A phenylalanine in a strand of the target, open enough for several binder side chains to crowd against it, is the landmark of this site. It belongs to a DUF5776 domain-containing protein from Staphylococcus equorum, and the binder is a 91-residue miniprotein. Everything said here about structure or binding comes from computer prediction; nothing was measured.

Target sequence: MTADKAFVTEINLNKIEGYVSHIPKSVEVIKKCKLYETISFNNDPIKTLKPGMTLDIVDLAFTDKLTPRLKTSDGYYLTANEKFVDIIN

Starting binder: MKEFLLKLMFELKDLPKGATRTVNLPLDFRDPKTGKTREVYVNFIIERNKKSGGLRVNILAKLSKKDLRSFVEDNTDEIVRRIKSKIKAQQ

Backbone model:
């Protein structure tokens, strides 16, 4: 009889120090970074973001390797690293 | 963490196989070193295996793995309840 793995479960604990950890309404760029169409940043960026620019955020998403990314209202992604962005509200 | 996963599986039994849900919860964390409480955001990435129906849960926070484990274990019922509520609200 084949061993039944129908209820295989697992849990992983991950520290995300240095990253935005909740879904903000918006962020301000504080260091030059890029805006991307994909969460993995594996395509050419669509735009360079300069300090002082603000972006409306709708989601905090996570890559396959569990890196946090911010999703904008337009459906694009940028870094959630606090060296590059500050939370506005 | 075995109790947390079992309770979560029970409360999320209606989650479709193959579904993924991300839940962000603001929670009050009591620092075991200082005894002081602070707000911490904990992210849960919950995936239901499309073949087995089991759950894969990734938990992410600005806490050490040791503190995060203890926190989830000590607050299992509240956390499971709030995850279910958040997932229901996403529908």
């Amino acid at each position: 009889m084949t061993a039944d793995k129908a209820f295989v479960t697992e849990i992983n604990l991950n520290k995300i120090e240095g990253y935005v950890s909740h879904i903000p309404k918006s962020v301000e760029v504080i260091k030059k970074c890029k805006l991307y169409e994909t969460i993995s940043f594996n395509n050419d960026p669509i735009k360079t973001l300069k300090p002082g620019m603000t972006l409306d955020i709708v989601d905090l998403a996570f890559t396959d390797k569990l890196t946090p990314r911010l999703k904008t209202s337009d459906g694009y992604y940028l870094t959630a690293n606090e060296k590059f962005v500050d939370i506005i509200n | 963490m075995k109790e947390f996963l079992l309770k979560l599986m029970f409360e999320l039994k209606d989650l479709p196989k193959g579904a993924t849900r991300t839940v962000n919860l603001p929670l009050d964390f009591r620092d075991p070193k200082t005894g002081k409480t602070r707000e911490v955001y904990v992210n849960f990435i919950i995936e239901r295996n499309k073949k087995s129906g089991g759950l894969r849960v990734n938990i992410l926070a600005k806490l050490s793995k040791k503190d995060l484990r203890s926190f989830v274990e000590d607050n299992t019922d509240e956390i499971v309840r709030r995850i279910k509520s958040k997932i229901k609200a996403q529908q």

That phenylalanine is the target's F62. In the starting model the binder's T22, N43, I45 and L60 all rest against it. Beside it, the binder's strand 3 (L55 to K62) pairs backbone to backbone with the target strand running from E10 to N14, and the binder's two helices cover the target's I11 and L13. Each step below changes the running best, and a substitution is kept only if predicted binding improves.

Quick sanity check on K2L, near the start of the binder's helix 1: gain, loss, or wash? A wash, by prediction, so K2 stays. Neither the lysine nor the leucine holds a lasting contact with the target. With nothing touched before or after, there is little for the exchange of charge for grease to act on.

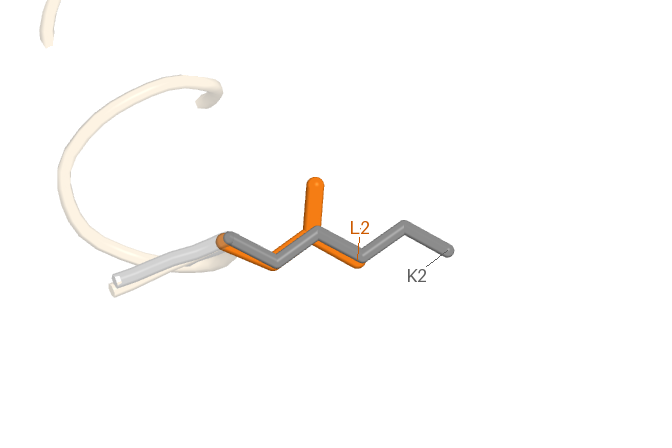
K2L, with the old side chain in gray and the new one in orange; no target residue (these would be blue) is close enough to be drawn. In every panel, a dashed line is a polar contact in that particular model; the discussion ignores those that don't recur across predictions.

I'm worried that R56T, V57R and L60Q, all in the binder's strand 3, might wreck binding. Should I be? Yes, binding is predicted to worsen, and by a lot, so the running best is unchanged. Before, R56 forms a salt bridge with the target's E10, V57 shares backbone hydrogen bonds with E10 and N12, and L60 nestles among N14, I16, F62 and L66. Afterwards the model is too uncertain to read contacts from. Putting polar or charged groups where V57 and L60 sat probably hurts, but the three changes can't be told apart.

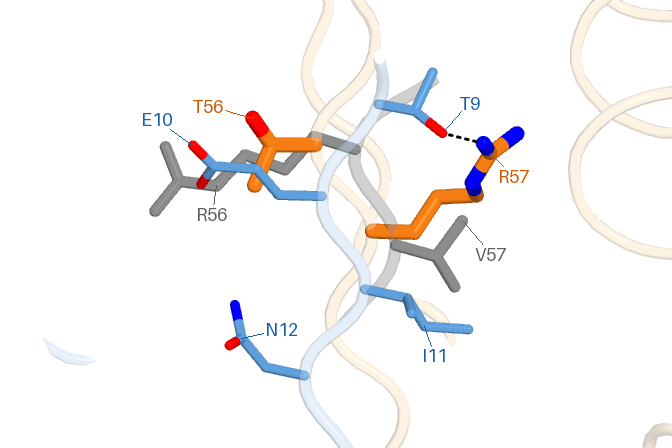
V57R and R56T beside the target's T9, E10, I11 and N12.

What's the likely effect of L60N, on that same strand? Likely a loss in binding, so L60 stays. The leucine touches the target's N14, I16, F62 and L66. The asparagine gains a hydrogen bond to N14 and keeps I16, but gives up F62 and L66. A neighbor, I59, also loses a backbone hydrogen bond to N14. The likely reading is that one polar contact doesn't repay the lost greasy ones.

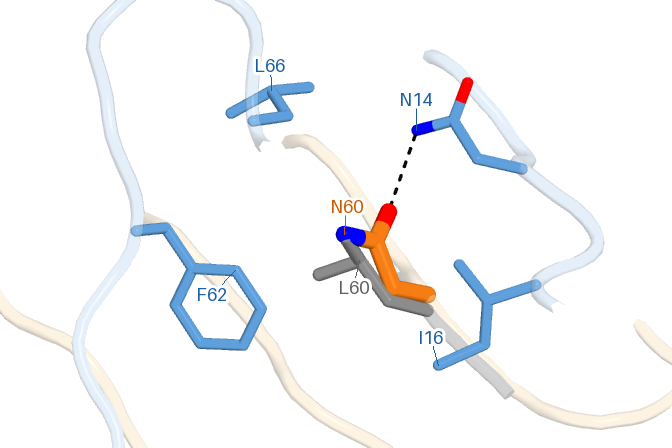
L60N beside the target's N14, I16, F62 and L66.

Up, down, or flat: predicted binding after M9D, in the loop after the binder's helix 1? Up, and D9 joins the running best. M9 lies against the target's F7 and T9, while D9 only grazes A6 and F7. Elsewhere, L5 reaches V8 and L55 gains backbone pairing with F7 and T9, though R56 loses its salt bridge with E10. The target's K5 is close by in sequence, so a negative charge may suit this corner, but the model shows no direct contact between D9 and K5 at this point.

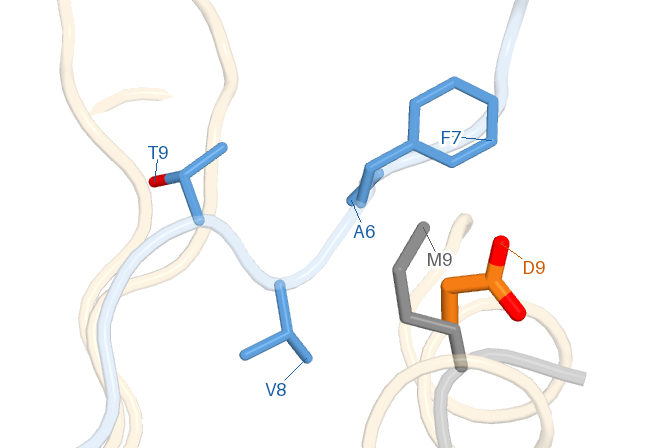
M9D beside the target's A6, F7, V8 and T9.

Quick sanity check on D9Q, K13P and T22P together, two in the loop and one in strand 1: gain, loss, or wash? A predicted loss, so D9, K13 and T22 all stay. Q9 brushes only T9, position 13 touches nothing either way, and P22 drops the contact T22 had with F62. Losing the charge at 9 and the contact at 22 could each contribute; tested together, neither can be singled out.

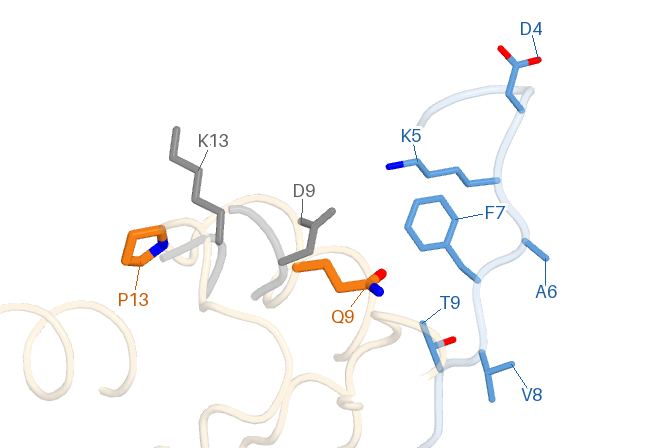
D9Q and K13P beside the target's D4, K5, A6, F7, V8 and T9.

I'm worried F10Q, next door in the loop, might wreck binding. Should I be? Yes, it is predicted to worsen, so F10 stays. F10 lightly meets the target's K5; Q10 meets nothing, and L55 loses its backbone bond with F7. Perhaps a polar side chain without the aromatic bulk anchors this loop less well.

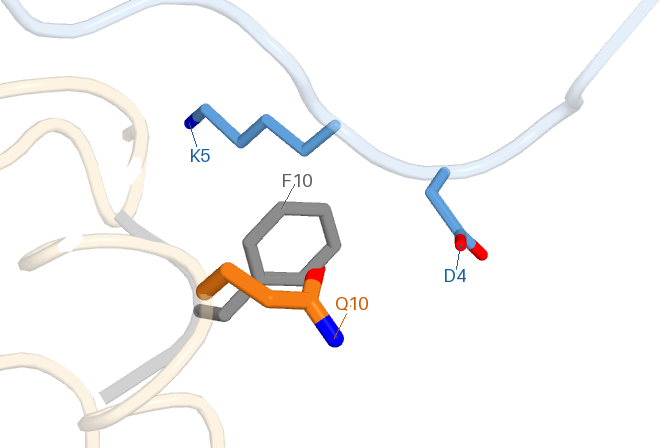
F10Q beside the target's D4 and K5.

What's the likely effect of K2L, L55V and L68I made together, in helix 1, strand 3 and helix 2? Likely a gain in binding, and all three are carried forward. V55 keeps every contact L55 had: the target's A6, F7 and V8, plus backbone bonds with F7, T9 and E10. L2 still touches nothing, and I68 trades a firm hold on L13 for light touches on L13, N14 and K15. Around them, D9 now reaches K5 and L12 reaches K5 and A6, while N24 lets go of H22. The contacts don't say which substitution helps.

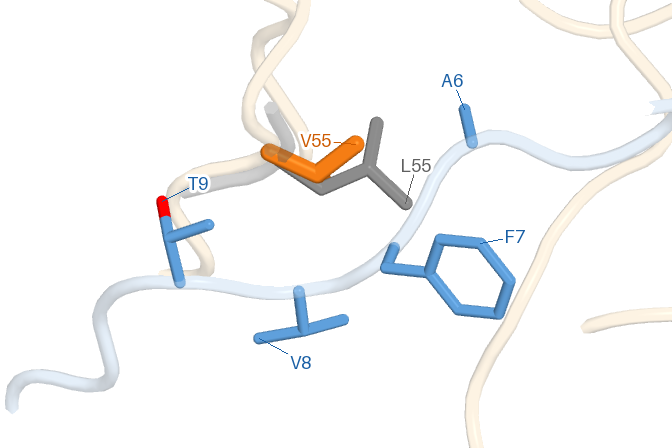
L55V beside the target's A6, F7, V8 and T9.

Up, down, or flat: predicted binding after V55L, which undoes just one of those three? Down, steeply, so V55 stays. L55 keeps backbone bonds with F7 and T9 but loses the one with E10 and its side-chain contact with A6, F7 and V8. D9 also loses its salt bridge with K5. R56 regains its salt bridge with E10, which evidently doesn't compensate. With L2 and I68 in place, then, the valine matters; its smaller size may simply fit better here.

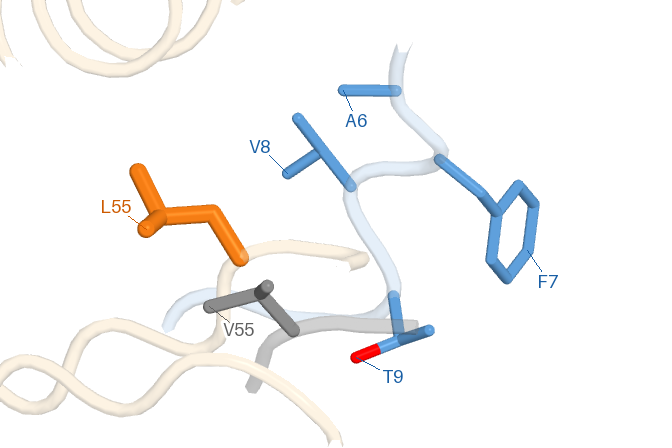
V55L beside the target's A6, F7, V8 and T9.

Quick sanity check on A89L, near the far end of helix 2: gain, loss, or wash? A predicted loss, and A89 stays. Neither side chain touches the target, and no other contact changes, so the interface offers no explanation.

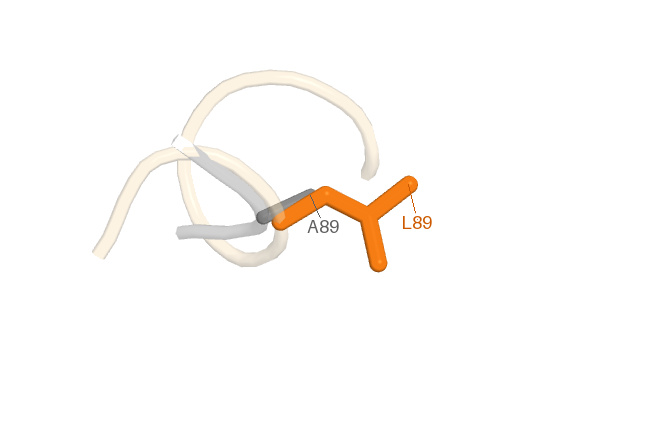
A89L, with no target residue close enough to be drawn.

I'm worried T20R, in strand 1, might wreck binding. Should I be? No, it seems to leave predicted binding alone, and T20 stays. T20 touches nothing. R20 lies along the target's F62 and its side chain hydrogen-bonds to the backbone of F62 and T63. New contacts usually look like progress, yet these bring no predicted benefit, and the model doesn't show what offsets them.

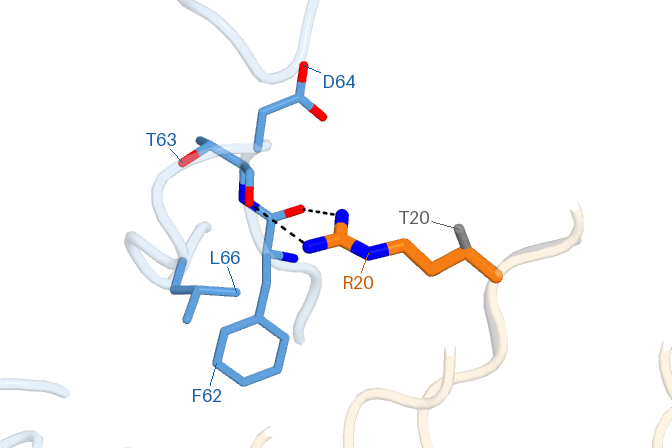
T20R beside the target's F62, T63, D64 and L66.

What's the likely effect of N43P, in strand 2? Likely a large loss in binding, so N43 stays. The asparagine's side chain hydrogen-bonds to the backbone of the target's S21 and also rests on F62. With proline, the model becomes too unsure to trust any contact. Proline's side chain has no polar group to replace that hydrogen bond, which is a plausible part of the cost.

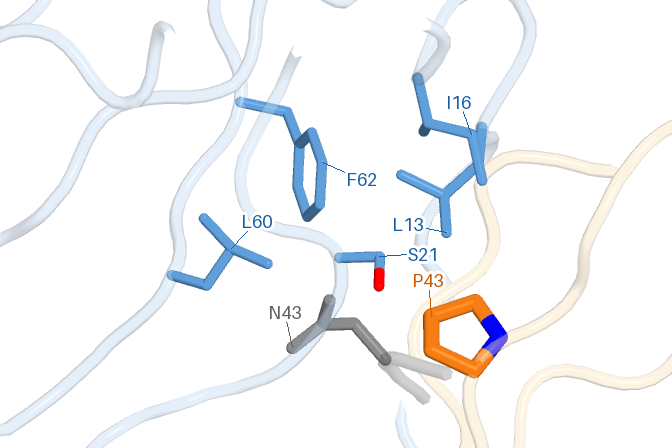
N43P beside the target's L13, I16, S21, L60 and F62.

Up, down, or flat: predicted binding after F71L, in helix 2? Up, and L71 joins the running best. Position 71 touches no target residue before or after. The change shows up in helix 1: L2 now covers the target's I11 and L13 and E3 meets E10, while M1 and F4 leave I11 and L5 leaves V8. A smaller side chain at 71 may let helix 1 settle differently, but that is a guess from the shifted contacts.

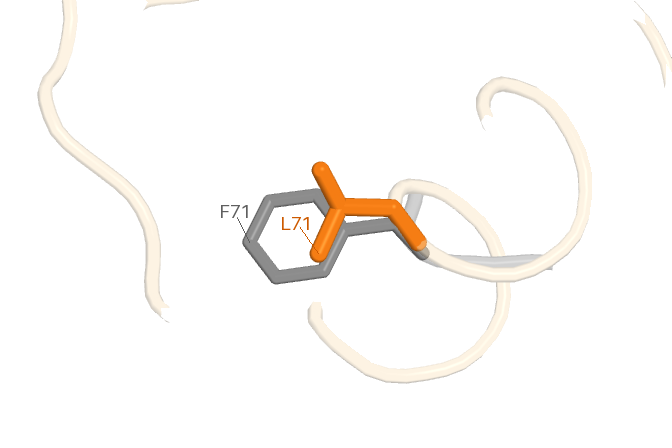
F71L, with no target residue close enough to be drawn.

Quick sanity check on Y41W, in strand 2: gain, loss, or wash? A wash, by prediction, and Y41 stays. Both side chains lie against the target's S21 and H22, and only L6's contact with I11 disappears. Both are large and aromatic, which probably explains why they are interchangeable here.

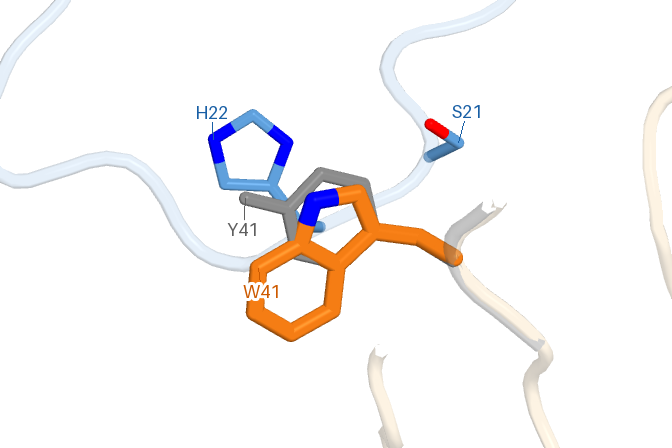
Y41W beside the target's S21 and H22.

I'm worried that L8I, E11A and V57A might wreck binding. Should I be? Yes, predicted binding worsens badly, and L8, E11 and V57 stay. In the loop, L8 loses its backbone pairing and side-chain contact with the target's V8, and E11 loses its salt bridge with K5, since alanine has no charge. In strand 3, A57 keeps its backbone bonds with E10 and N12 but swaps V8 for I11. Helix 1 also shifts: L2 and E3 lose their contacts, while M1, F4 and L5 return to I11. The blame can't be divided.

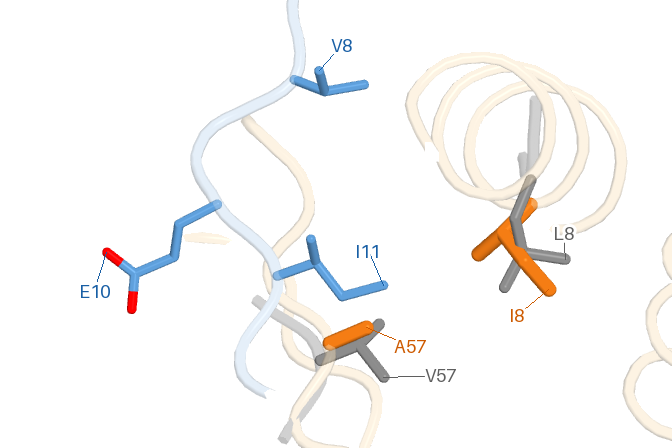
V57A and L8I beside the target's V8, E10 and I11.

What's the likely effect of L60S? Likely a large loss in binding, so L60 stays. The leucine holds the target's N14, I16 and F62; the serine holds only I16. L2 and E3 again lose their places, with M1 and F4 back on I11 and L5 on V8. A small polar side chain probably can't fill the greasy spot, in line with the loss from L60N.

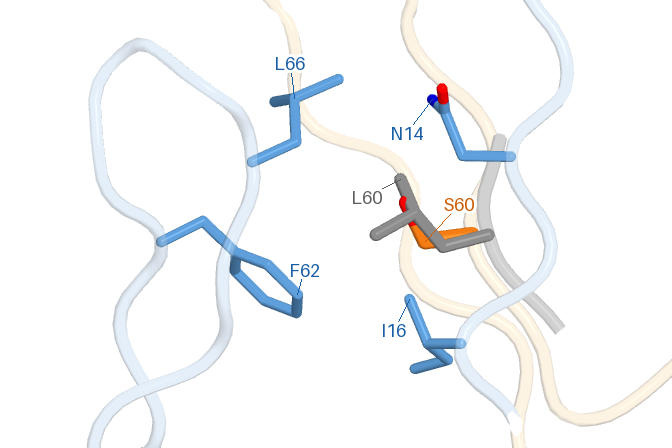
L60S beside the target's N14, I16, F62 and L66.

Up, down, or flat: predicted binding after L2V, R48V and L63F together? Down, by a wide margin, so L2, R48 and L63 stay. V2 no longer reaches I11 and L13, V48 loses R48's contact with A6, and F63 touches K15 as lightly as L63 did. E3 also loses E10 and I11, while F4 and L5 move onto I11. Valine's shorter side chain may be why position 2 loses its grip, but the joint test leaves each share unknown.

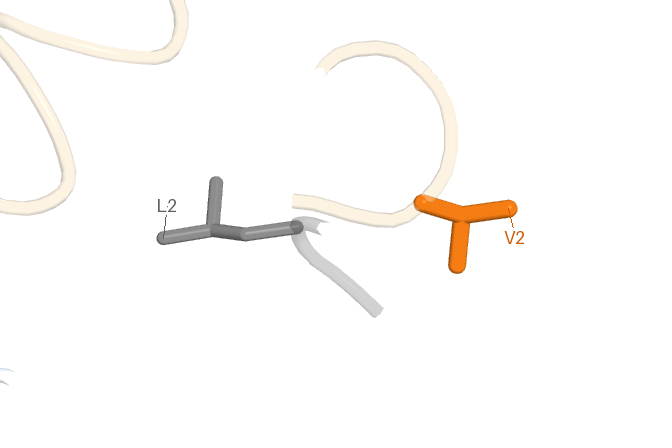
L2V, with the old binder laid onto the new pose; no target residue is close enough to be drawn.

The overall best is therefore the running best that carries K2L, M9D, L55V, L68I and F71L, predicted to bind far better than the start.

Final binder: MLEFLLKLDFELKDLPKGATRTVNLPLDFRDPKTGKTREVYVNFIIERNKKSGGVRVNILAKLSKKDIRSLVEDNTDEIVRRIKSKIKAQQ

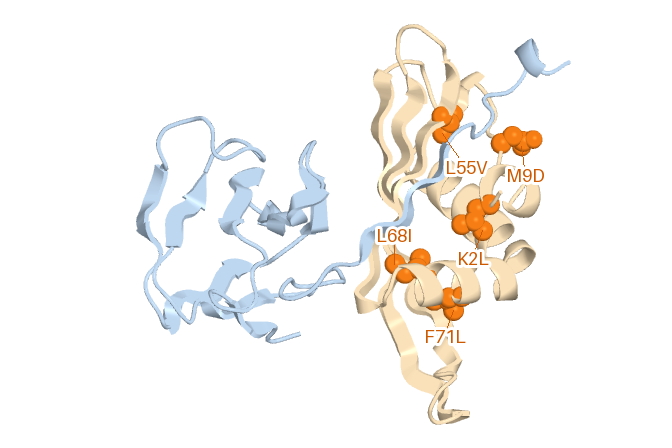
The whole final complex, target pale blue and binder pale orange, with the side chains that differ from the start as orange spheres.

What does this target want from a binder? The predictions favor a strand that pairs with the target from F7 to I16 and carries greasy side chains at its contact points. Position 60 is the clearest case: leucine suits the patch of N14, I16 and F62, while asparagine and serine each lose alone, and glutamine loses in company. Position 55 favors valine over leucine in the improved background. Position 57 looks best left as valine, though its replacements were tested only in groups.

Near the target's K5, the predictions favor acids at 9 and 11, with the evidence for 11 coming from a joint test, and an aromatic at 10. Position 43 wants a side chain that can hydrogen-bond to the backbone of S21, and proline should be avoided there. Position 41 accepts either tyrosine or tryptophan against S21 and H22. In helix 1, L2 appears useful once it reaches I11 and L13, though K2L alone did nothing at the start.

Two cautions remain. Extra contacts aren't a promise of gain, as T20R shows, and the salt bridge between R56 and E10 comes and goes without tracking the outcome. Positions that never touch the target can matter too: leucine is favored at 71 and alanine at 89, for reasons the contacts don't settle.